Q: An arginine in a target loop, ringed by acidic and nonpolar binder side chains, stands out at this site. The target is a ChlI/MoxR AAA lid domain-containing protein from Acidobacteriota, and the binder is a 90-residue minibinder.

Target: MTQIRVDDSLLDYIMAIVEATRHSEFLPIGVSPRGSIALRRAAQALAYYEGRDYCIPDDIKRLVLPVLAHRVIVSSKYSSPHKRSDEAEAILAEILRNIEVPL

Starting binder: MSRRRRRRRRRDREVLEAIEEAFMDALEEFGGILDSPEELEAYIERLADDFEALLAVLAAELGEDVLDRVRRRIRRALDRRAEEFRREEQ

Predicted starting complex, target first:
């Protein structure tokens, strides 16, 4: 797992996603450094199972929701917990769409 | 059992243990922020759903029997940790 290479451009991509969650007006609590480590490790696991010794941007993109959605808090006190979970996924998907994917 | 098959099983176990640790870490980080048993239970359901989604992304290489065992283990660990959180608040 730890022998799977993650280029600096991909680390920057992960951090751009994490920073966007921390500046989103819809997320009073964004992703912490623990979440960025979890995303990197999950991407390395995915690369491993796909037979690669390096990560690609698609590894990050496929893992944002299952890895990060439970690591943010959405601001709506009037929504049910299940509705807030759906909102977290929608907010993360929008952030992901708006960040430039490295080459 | 061949060395290659034994190494694969050990690696799979290490990955699954790391994934379990990551989900327990999330519960530790966010469990104390939640204000009600209903919110905690919903969070545990969310963790279980996200774990299933993660396994689905990874699981092209895992057998269904392995997946079923891991699903059950993670659910039990989440439930146990949630119970510990409830006791700590009482």
């Amino acid at each position: 797992m730890t022998q799977i290479r993650v280029d600096d451009s991909l680390l920057d991509y992960i951090m751009a996603i994490v920073e966007a969650t921390r500046h989103s007006e819809f997320l009073p609590i964004g992703v912490s450094p623990r979440g960025s480590i979890a995303l990197r490790r999950a991407a390395q696991a995915l690369a491993y199972y796909e037979g690669r010794d390096y990560c690609i941007p698609d590894d990050i993109k496929r893992l944002v929701l299952p890895v990060l959605a439970h690591r943010v808090i959405v601001s709506s006190k009037y929504s049910s917990p299940h509705k807030r979970s759906d909102e977290a996924e929608a907010i993360l998907a929008e952030i992901l769409r708006n960040i430039e994917v490295p080459l | 059992m061949s060395r290659r098959r034994r190494r694969r099983r050990r690696r799979d176990r290490e990955v699954l243990e790391a994934i379990e640790e990551a989900f327990m870490d999330a519960l530790e980080e966010f469990g104390g922020i939640l204000d009600s048993p209903e919110e905690l239970e919903a969070y545990i359901e969310r963790l279980a759903d996200d774990f299933e989604a993660l396994l689905a992304v990874l699981a092209a290489e895992l057998g269904e029997d392995v997946l079923d065992r891991v699903r059950r283990r993670i659910r039990r660990a989440l439930d146990r940790r949630a119970e510990e959180f409830r006791r700590e608040e009482q």

How do they meet?

A: The binder's first helix passes that arginine, target Arg71, its second lies against target His70, and the loop that follows reaches target Tyr49. All structures and binding outcomes here are computational estimates, and none has been measured. Each mutant is compared with the parent, the best design so far.

Q: What does Ala22→Leu do in the first helix?

A: Predicted binding is improved. Alanine offers only a backbone hydrogen bond to target Arg71. Leucine keeps it and reaches target Ala38 and Ala42, probably covering nonpolar surface that a methyl group leaves bare. Binder Arg11 also takes over from Asp12 at target Tyr49, and binder Glu14 gains a hydrogen bond to target Tyr48. This mutant becomes the parent.

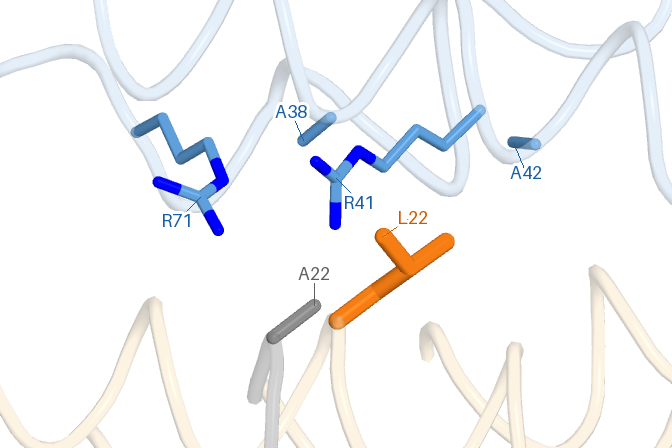
Ala22→Leu near target Ala38, Arg41, Ala42 and Arg71, with the old side chain gray, the new one orange and target residues blue. Dashes in these pictures mark polar contacts in a single prediction; the text goes by what most predictions agree on, which may be fewer bonds.

Q: And Glu29→Thr in that helix, with Leu58→Val in the loop?

A: The pair is computed to be strongly unfavorable, and the mutant cannot be placed reliably. In the parent, Glu29 hydrogen-bonds to target Ser32 and forms a salt bridge with Arg71, while Leu58 rests on target Leu46 and Tyr49. Lost charge or shorter reach could be responsible.

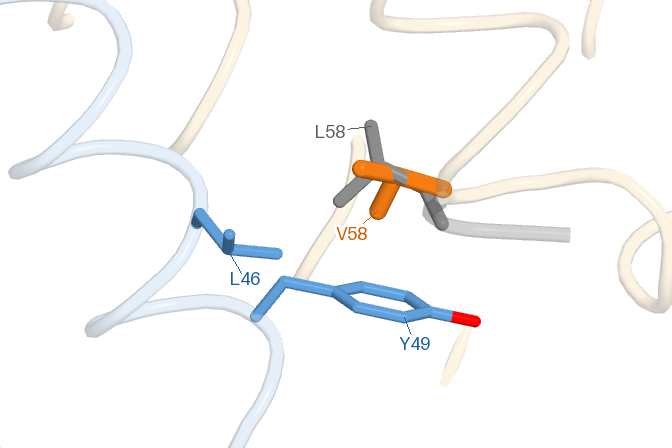
Leu58→Val beside target Leu46 and Tyr49.

Q: How about Asp12→Asn, Arg46→Gln and Ala59→Leu?

A: Together they are computed to be favorable, and all three carry forward. In the second helix, Arg46 hydrogen-bonds to target Ser85 and pairs with Glu89; glutamine trades these bonds for one to the backbone of target Ala69, still touching His70 and Ser85. In the loop, Leu59 reaches target Tyr49, where alanine has no lasting contact. Position 12 only grazes that tyrosine either way. Binder Leu54 also gains target Val67, but no single mutation can take the credit.

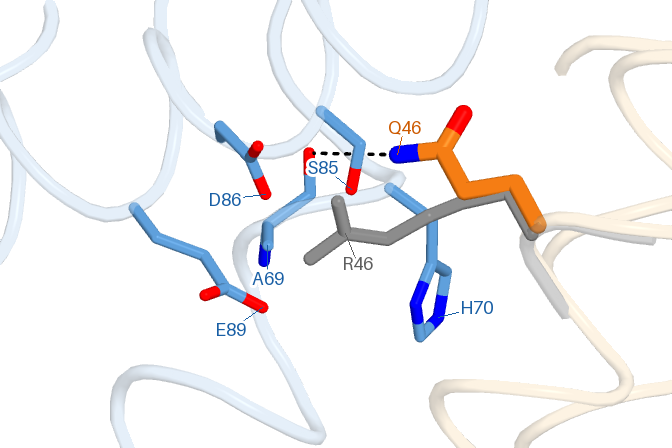
Arg46→Gln among target Ala69, His70, Ser85, Asp86 and Glu89.

Q: What follows from Asp25→Asn, Tyr43→Ala and Leu59→Gln?

A: Predicted binding is sharply reduced, with no dependable model of the complex. Asparagine lacks the charge that pairs Asp25 with target Arg34 and Arg71. Alanine lacks the ring and hydroxyl with which Tyr43 lies against target His70 and bonds to its backbone. Glutamine puts a polar group where Leu59 meets target Tyr49. Any of these could matter.

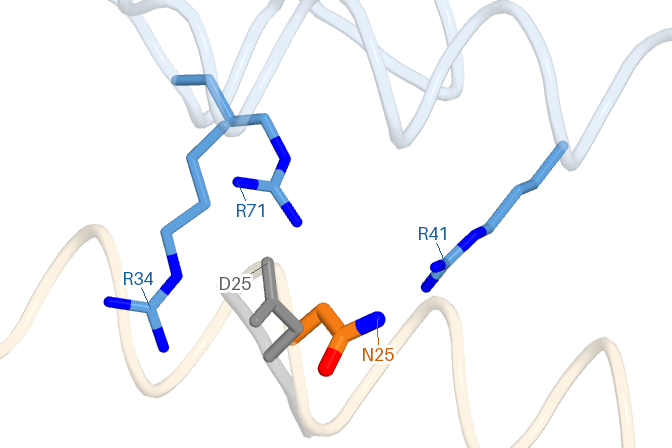
Asp25→Asn laid onto the parent's pose, with target Arg34, Arg41 and Arg71.

Q: What about Phe30→His with Gln46→Met?

A: This mutant is computed to be very unfavorable. Phe30, in the first helix, spans target Arg71 and Ile73, whereas the smaller, more polar histidine keeps only Arg71. Met46 still touches target His70 and Ser85 but has no amide to bond to the Ala69 backbone. Both losses are plausible causes.

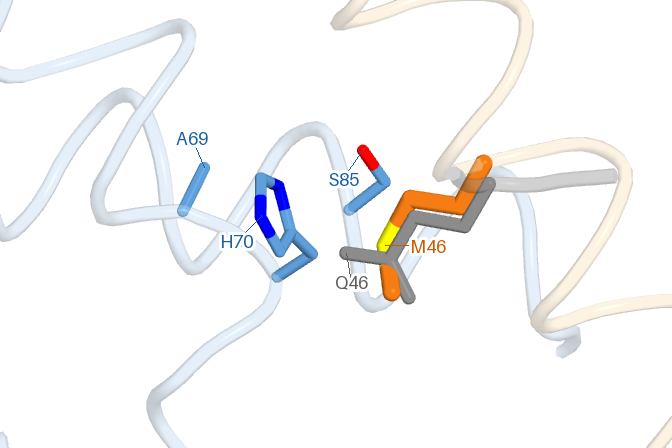
Gln46→Met with target Ala69, His70 and Ser85.

Q: And Ala26→Arg with Leu54→Thr?

A: Predicted binding is greatly reduced, and the binder's position becomes uncertain. Ala26 sits against target Arg71, so arginine would bring bulk and like charge there. Leu54, in the second helix, lies on target Leu63, Pro66 and Val67, a nonpolar patch that a short, polar threonine probably suits poorly.

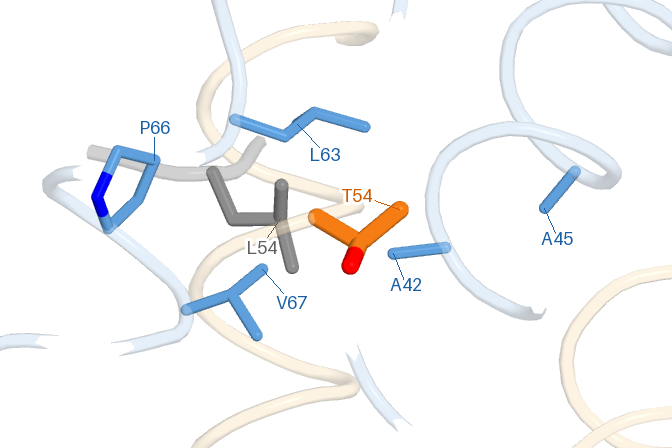
Leu54→Thr near target Leu63, Pro66 and Val67.

Q: How do Glu14→Ser and Asp49→Glu fare?

A: They are computed to be strongly unfavorable. Glu14 touches and hydrogen-bonds to target Tyr48, while serine merely brushes target Met1. In the second helix, Glu49 gains a hydrogen bond to target His82, where aspartate has no steady partner. Losing the tyrosine contact seems the likelier cause, though it is not isolated.

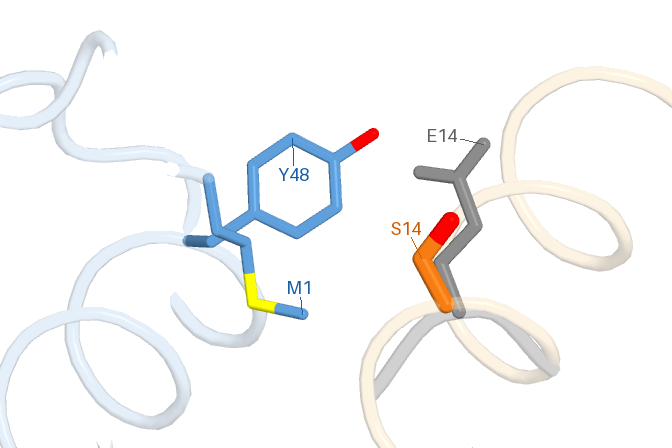
Glu14→Ser beside target Met1 and Tyr48.

Q: What happens with Leu22→Gly and Phe30→Ser?

A: Predicted binding is much reduced, and no trustworthy arrangement emerges. The first helix gives up the side chains covering target Ala38, Arg41 and Ala42 from position 22, and target Arg71 and Ile73 from position 30. Glycine may also loosen the helix.

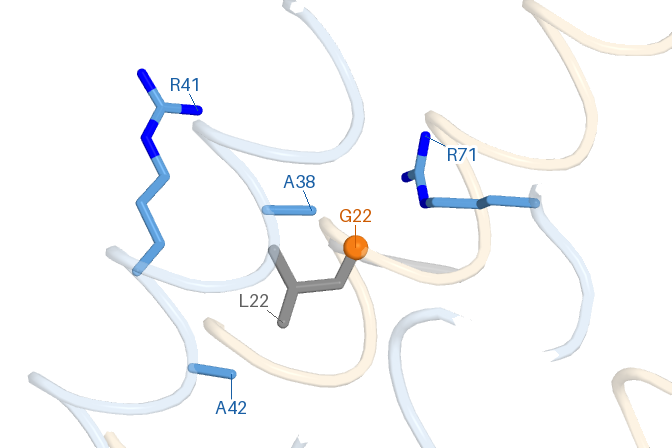
Leu22→Gly laid onto the parent's pose, with target Ala38, Arg41, Ala42 and Arg71.

Q: And Leu22→Ala, Gln46→Arg and Glu88→Arg?

A: The combination is computed to be highly unfavorable, again without a reliable complex. It removes the leucine's packing and the glutamine that bonds to target Ala69. Yet the starting binder also has Ala22 and Arg46, and Glu88, in the third helix, has no steady target contact, so the contacts explain this only partly.

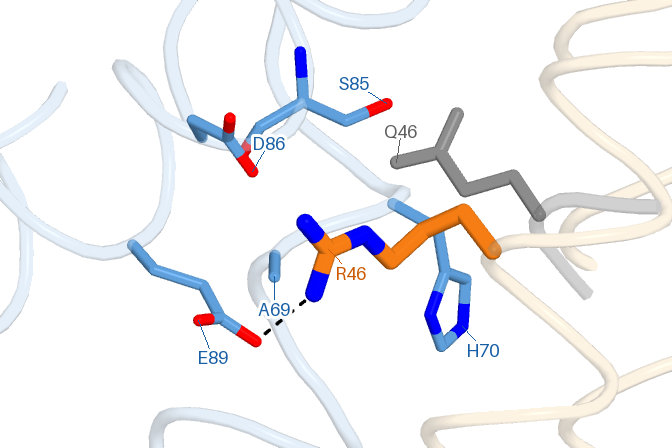
Gln46→Arg among target Ala69, His70, Ser85, Asp86 and Glu89.

Q: What does Ala26→Phe do?

A: Predicted binding is severely reduced, leaving the binder without a convincing placement. Alanine's methyl lies against target Arg71, and there is probably no room for a ring. Crowding would also fit the earlier mutant carrying Arg26.

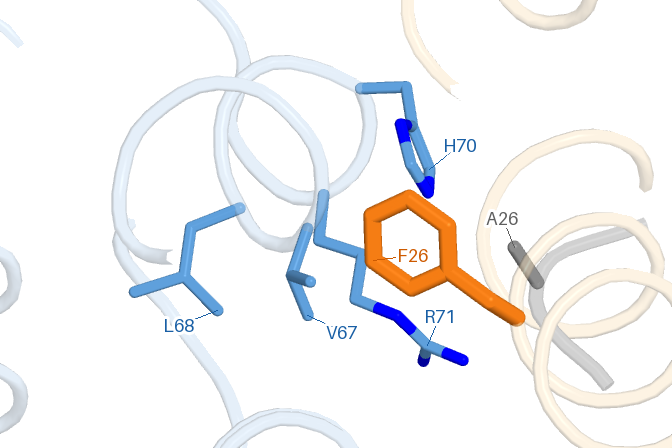
Ala26→Phe laid onto the parent's pose, with target Val67, Leu68, His70 and Arg71.

Q: How about Glu14→Lys, Leu22→Gln and Leu59→Met?

A: These are computed to be unfavorable. Lys14 loses the hold on target Tyr48. Gln22 keeps target Ala38 and adds a side-chain hydrogen bond to Arg71, but gives up Arg41 and Ala42. Met59, like leucine, rests on target Tyr49, which suggests the cost lies in the first helix.

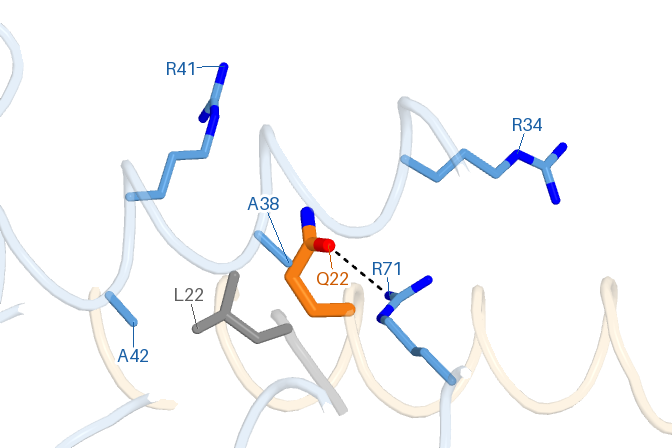
Leu22→Gln with target Arg34, Ala38, Arg41, Ala42 and Arg71.

Q: And Val57→Ile with Ala60→Thr, where the second helix runs into the loop?

A: Predicted binding is improved, and this mutant becomes the parent. Ile57 touches target Leu46, Arg62 and Leu63 as valine does, though without the backbone hydrogen bond to Arg62. Where Ala60 only skims target Tyr49, threonine hydrogen-bonds to it through both backbone and side chain. Binder Leu58 and Leu59 also gain contacts with that tyrosine, while Leu54 loses target Leu63 and Val67. A closer fit around the tyrosine may explain the gain, with either mutation contributing.

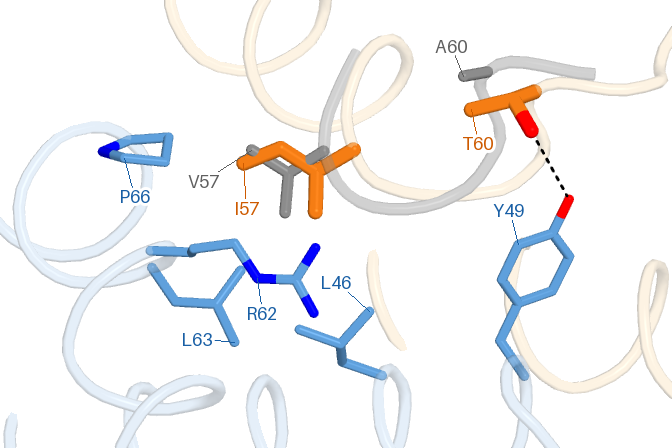
Val57→Ile and Ala60→Thr with target Leu46, Tyr49, Arg62, Leu63 and Pro66.

Q: What about Leu47→Val in the second helix?

A: It is computed to be strongly unfavorable. Both residues touch target His70, so that contact alone does not explain it. Farther along, binder Leu54, Ile57 and Leu58 lose target Pro66, Leu63 and Leu46, respectively, although new polar contacts appear. The shorter, beta-branched valine may alter how the helix sits.

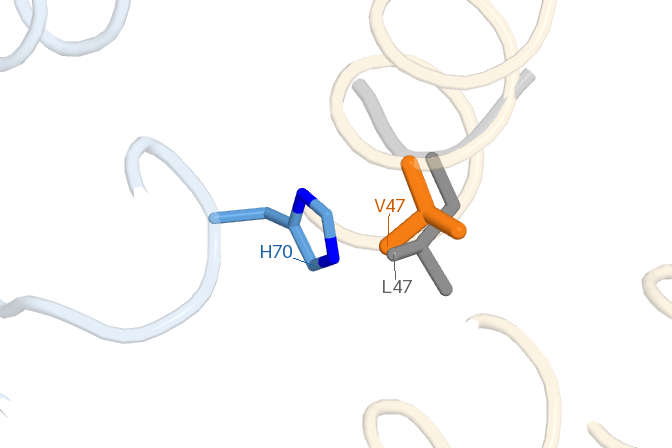
Leu47→Val beside target His70.

Q: And Leu58→Ile in the loop?

A: Predicted binding is essentially unchanged, so the parent stays. Isoleucine keeps target Leu46 and Tyr49 and adds Leu63, but binder Leu59 and Thr60 lose their backbone hydrogen bonds to the tyrosine. Gains and losses appear to cancel.

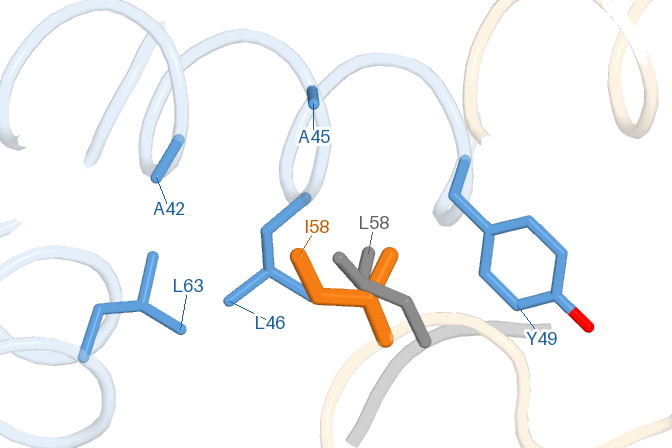
Leu58→Ile near target Leu46, Tyr49 and Leu63.

Q: How does Asp49→Arg fare?

A: It is computed to be about neutral and is not kept. Arginine reaches target His82, which aspartate does not, while binder Glu61 lets go of target Tyr49. Charge at this position seems to matter little.

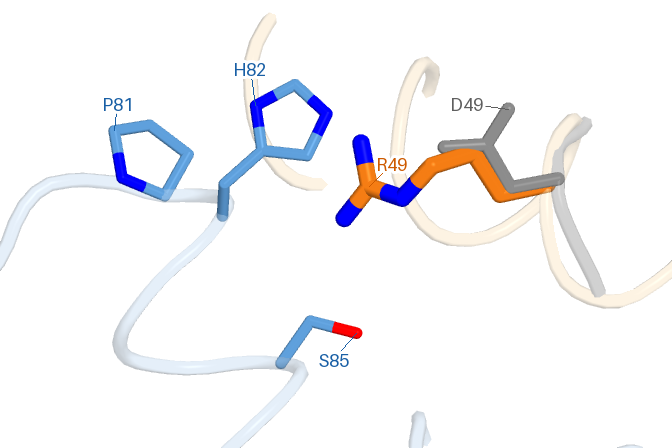
Asp49→Arg with target Pro81, His82 and Ser85.

Q: What if Ala18→Leu, in the first helix, accompanies Asp49→Arg?

A: Predicted binding is roughly unchanged, and neither carries forward. Ala18 scarcely reaches target Met1 and Ala45, whereas leucine settles against Arg41 and Ala45. Binder Arg49 touches and hydrogen-bonds to target His82. Extra contacts evidently need not improve the prediction.

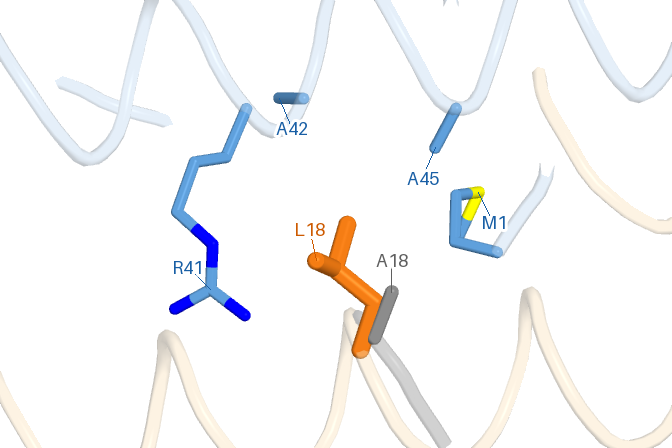
Ala18→Leu among target Met1, Arg41, Ala42 and Ala45.

Q: And Phe30→Met?

A: The mutation is computed to make little difference, and Phe30 stays. Methionine covers target Arg71 and Ile73 as phenylalanine does, suggesting that nonpolar reach matters more here than an aromatic ring.

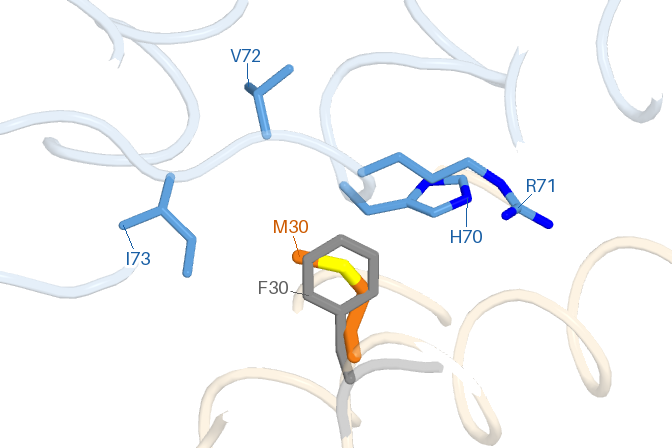
Phe30→Met beside target His70, Arg71, Val72 and Ile73.

Q: Which design is best overall?

A: The one carrying Asp12→Asn, Ala22→Leu, Arg46→Gln, Val57→Ile, Ala59→Leu and Ala60→Thr. Its predicted binding is greatly improved over the start, and its interface is modelled with confidence.

Final binder: MSRRRRRRRRRNREVLEAIEELFMDALEEFGGILDSPEELEAYIEQLADDFEALLAILLTELGEDVLDRVRRRIRRALDRRAEEFRREEQ

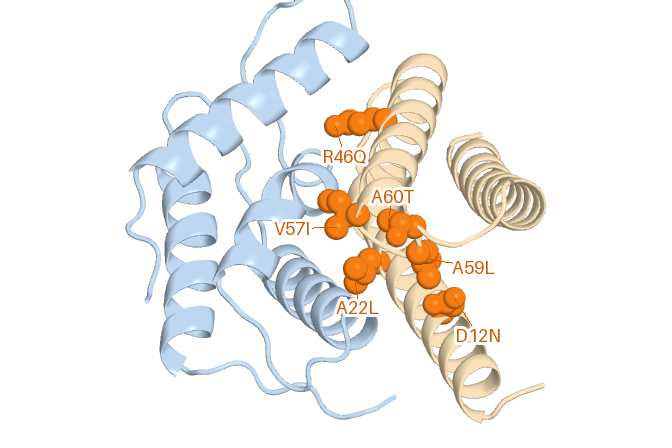
The whole final complex, with the target pale blue, the binder pale orange and side chains that differ from the start as orange spheres.

Q: What does this target want from a binder?

A: Along the first helix, the predictions favor leucine at 22 over target Ala38 and Ala42, a small residue at 26 against target Arg71, and a large nonpolar one at 30 reaching target Ile73. They also appear to favor acidic residues at 25 and 29 facing the target's arginines, and glutamate at 14 for target Tyr48, though that evidence comes from combined mutations.

Around target His70, they favor binder Leu47 and, less certainly, Tyr43 and Gln46, whose side chains bond to the target's backbone. Beyond these, the preferred design has nonpolar residues at 54, 57 and 58, and a loop that engages target Tyr49 through Leu59 and Thr60.

The predictions argue against bulk at 26 and valine at 47. More tentatively, they disfavor neutralizing the acids near target Arg71 or putting small or polar residues at 22, 30 and 54.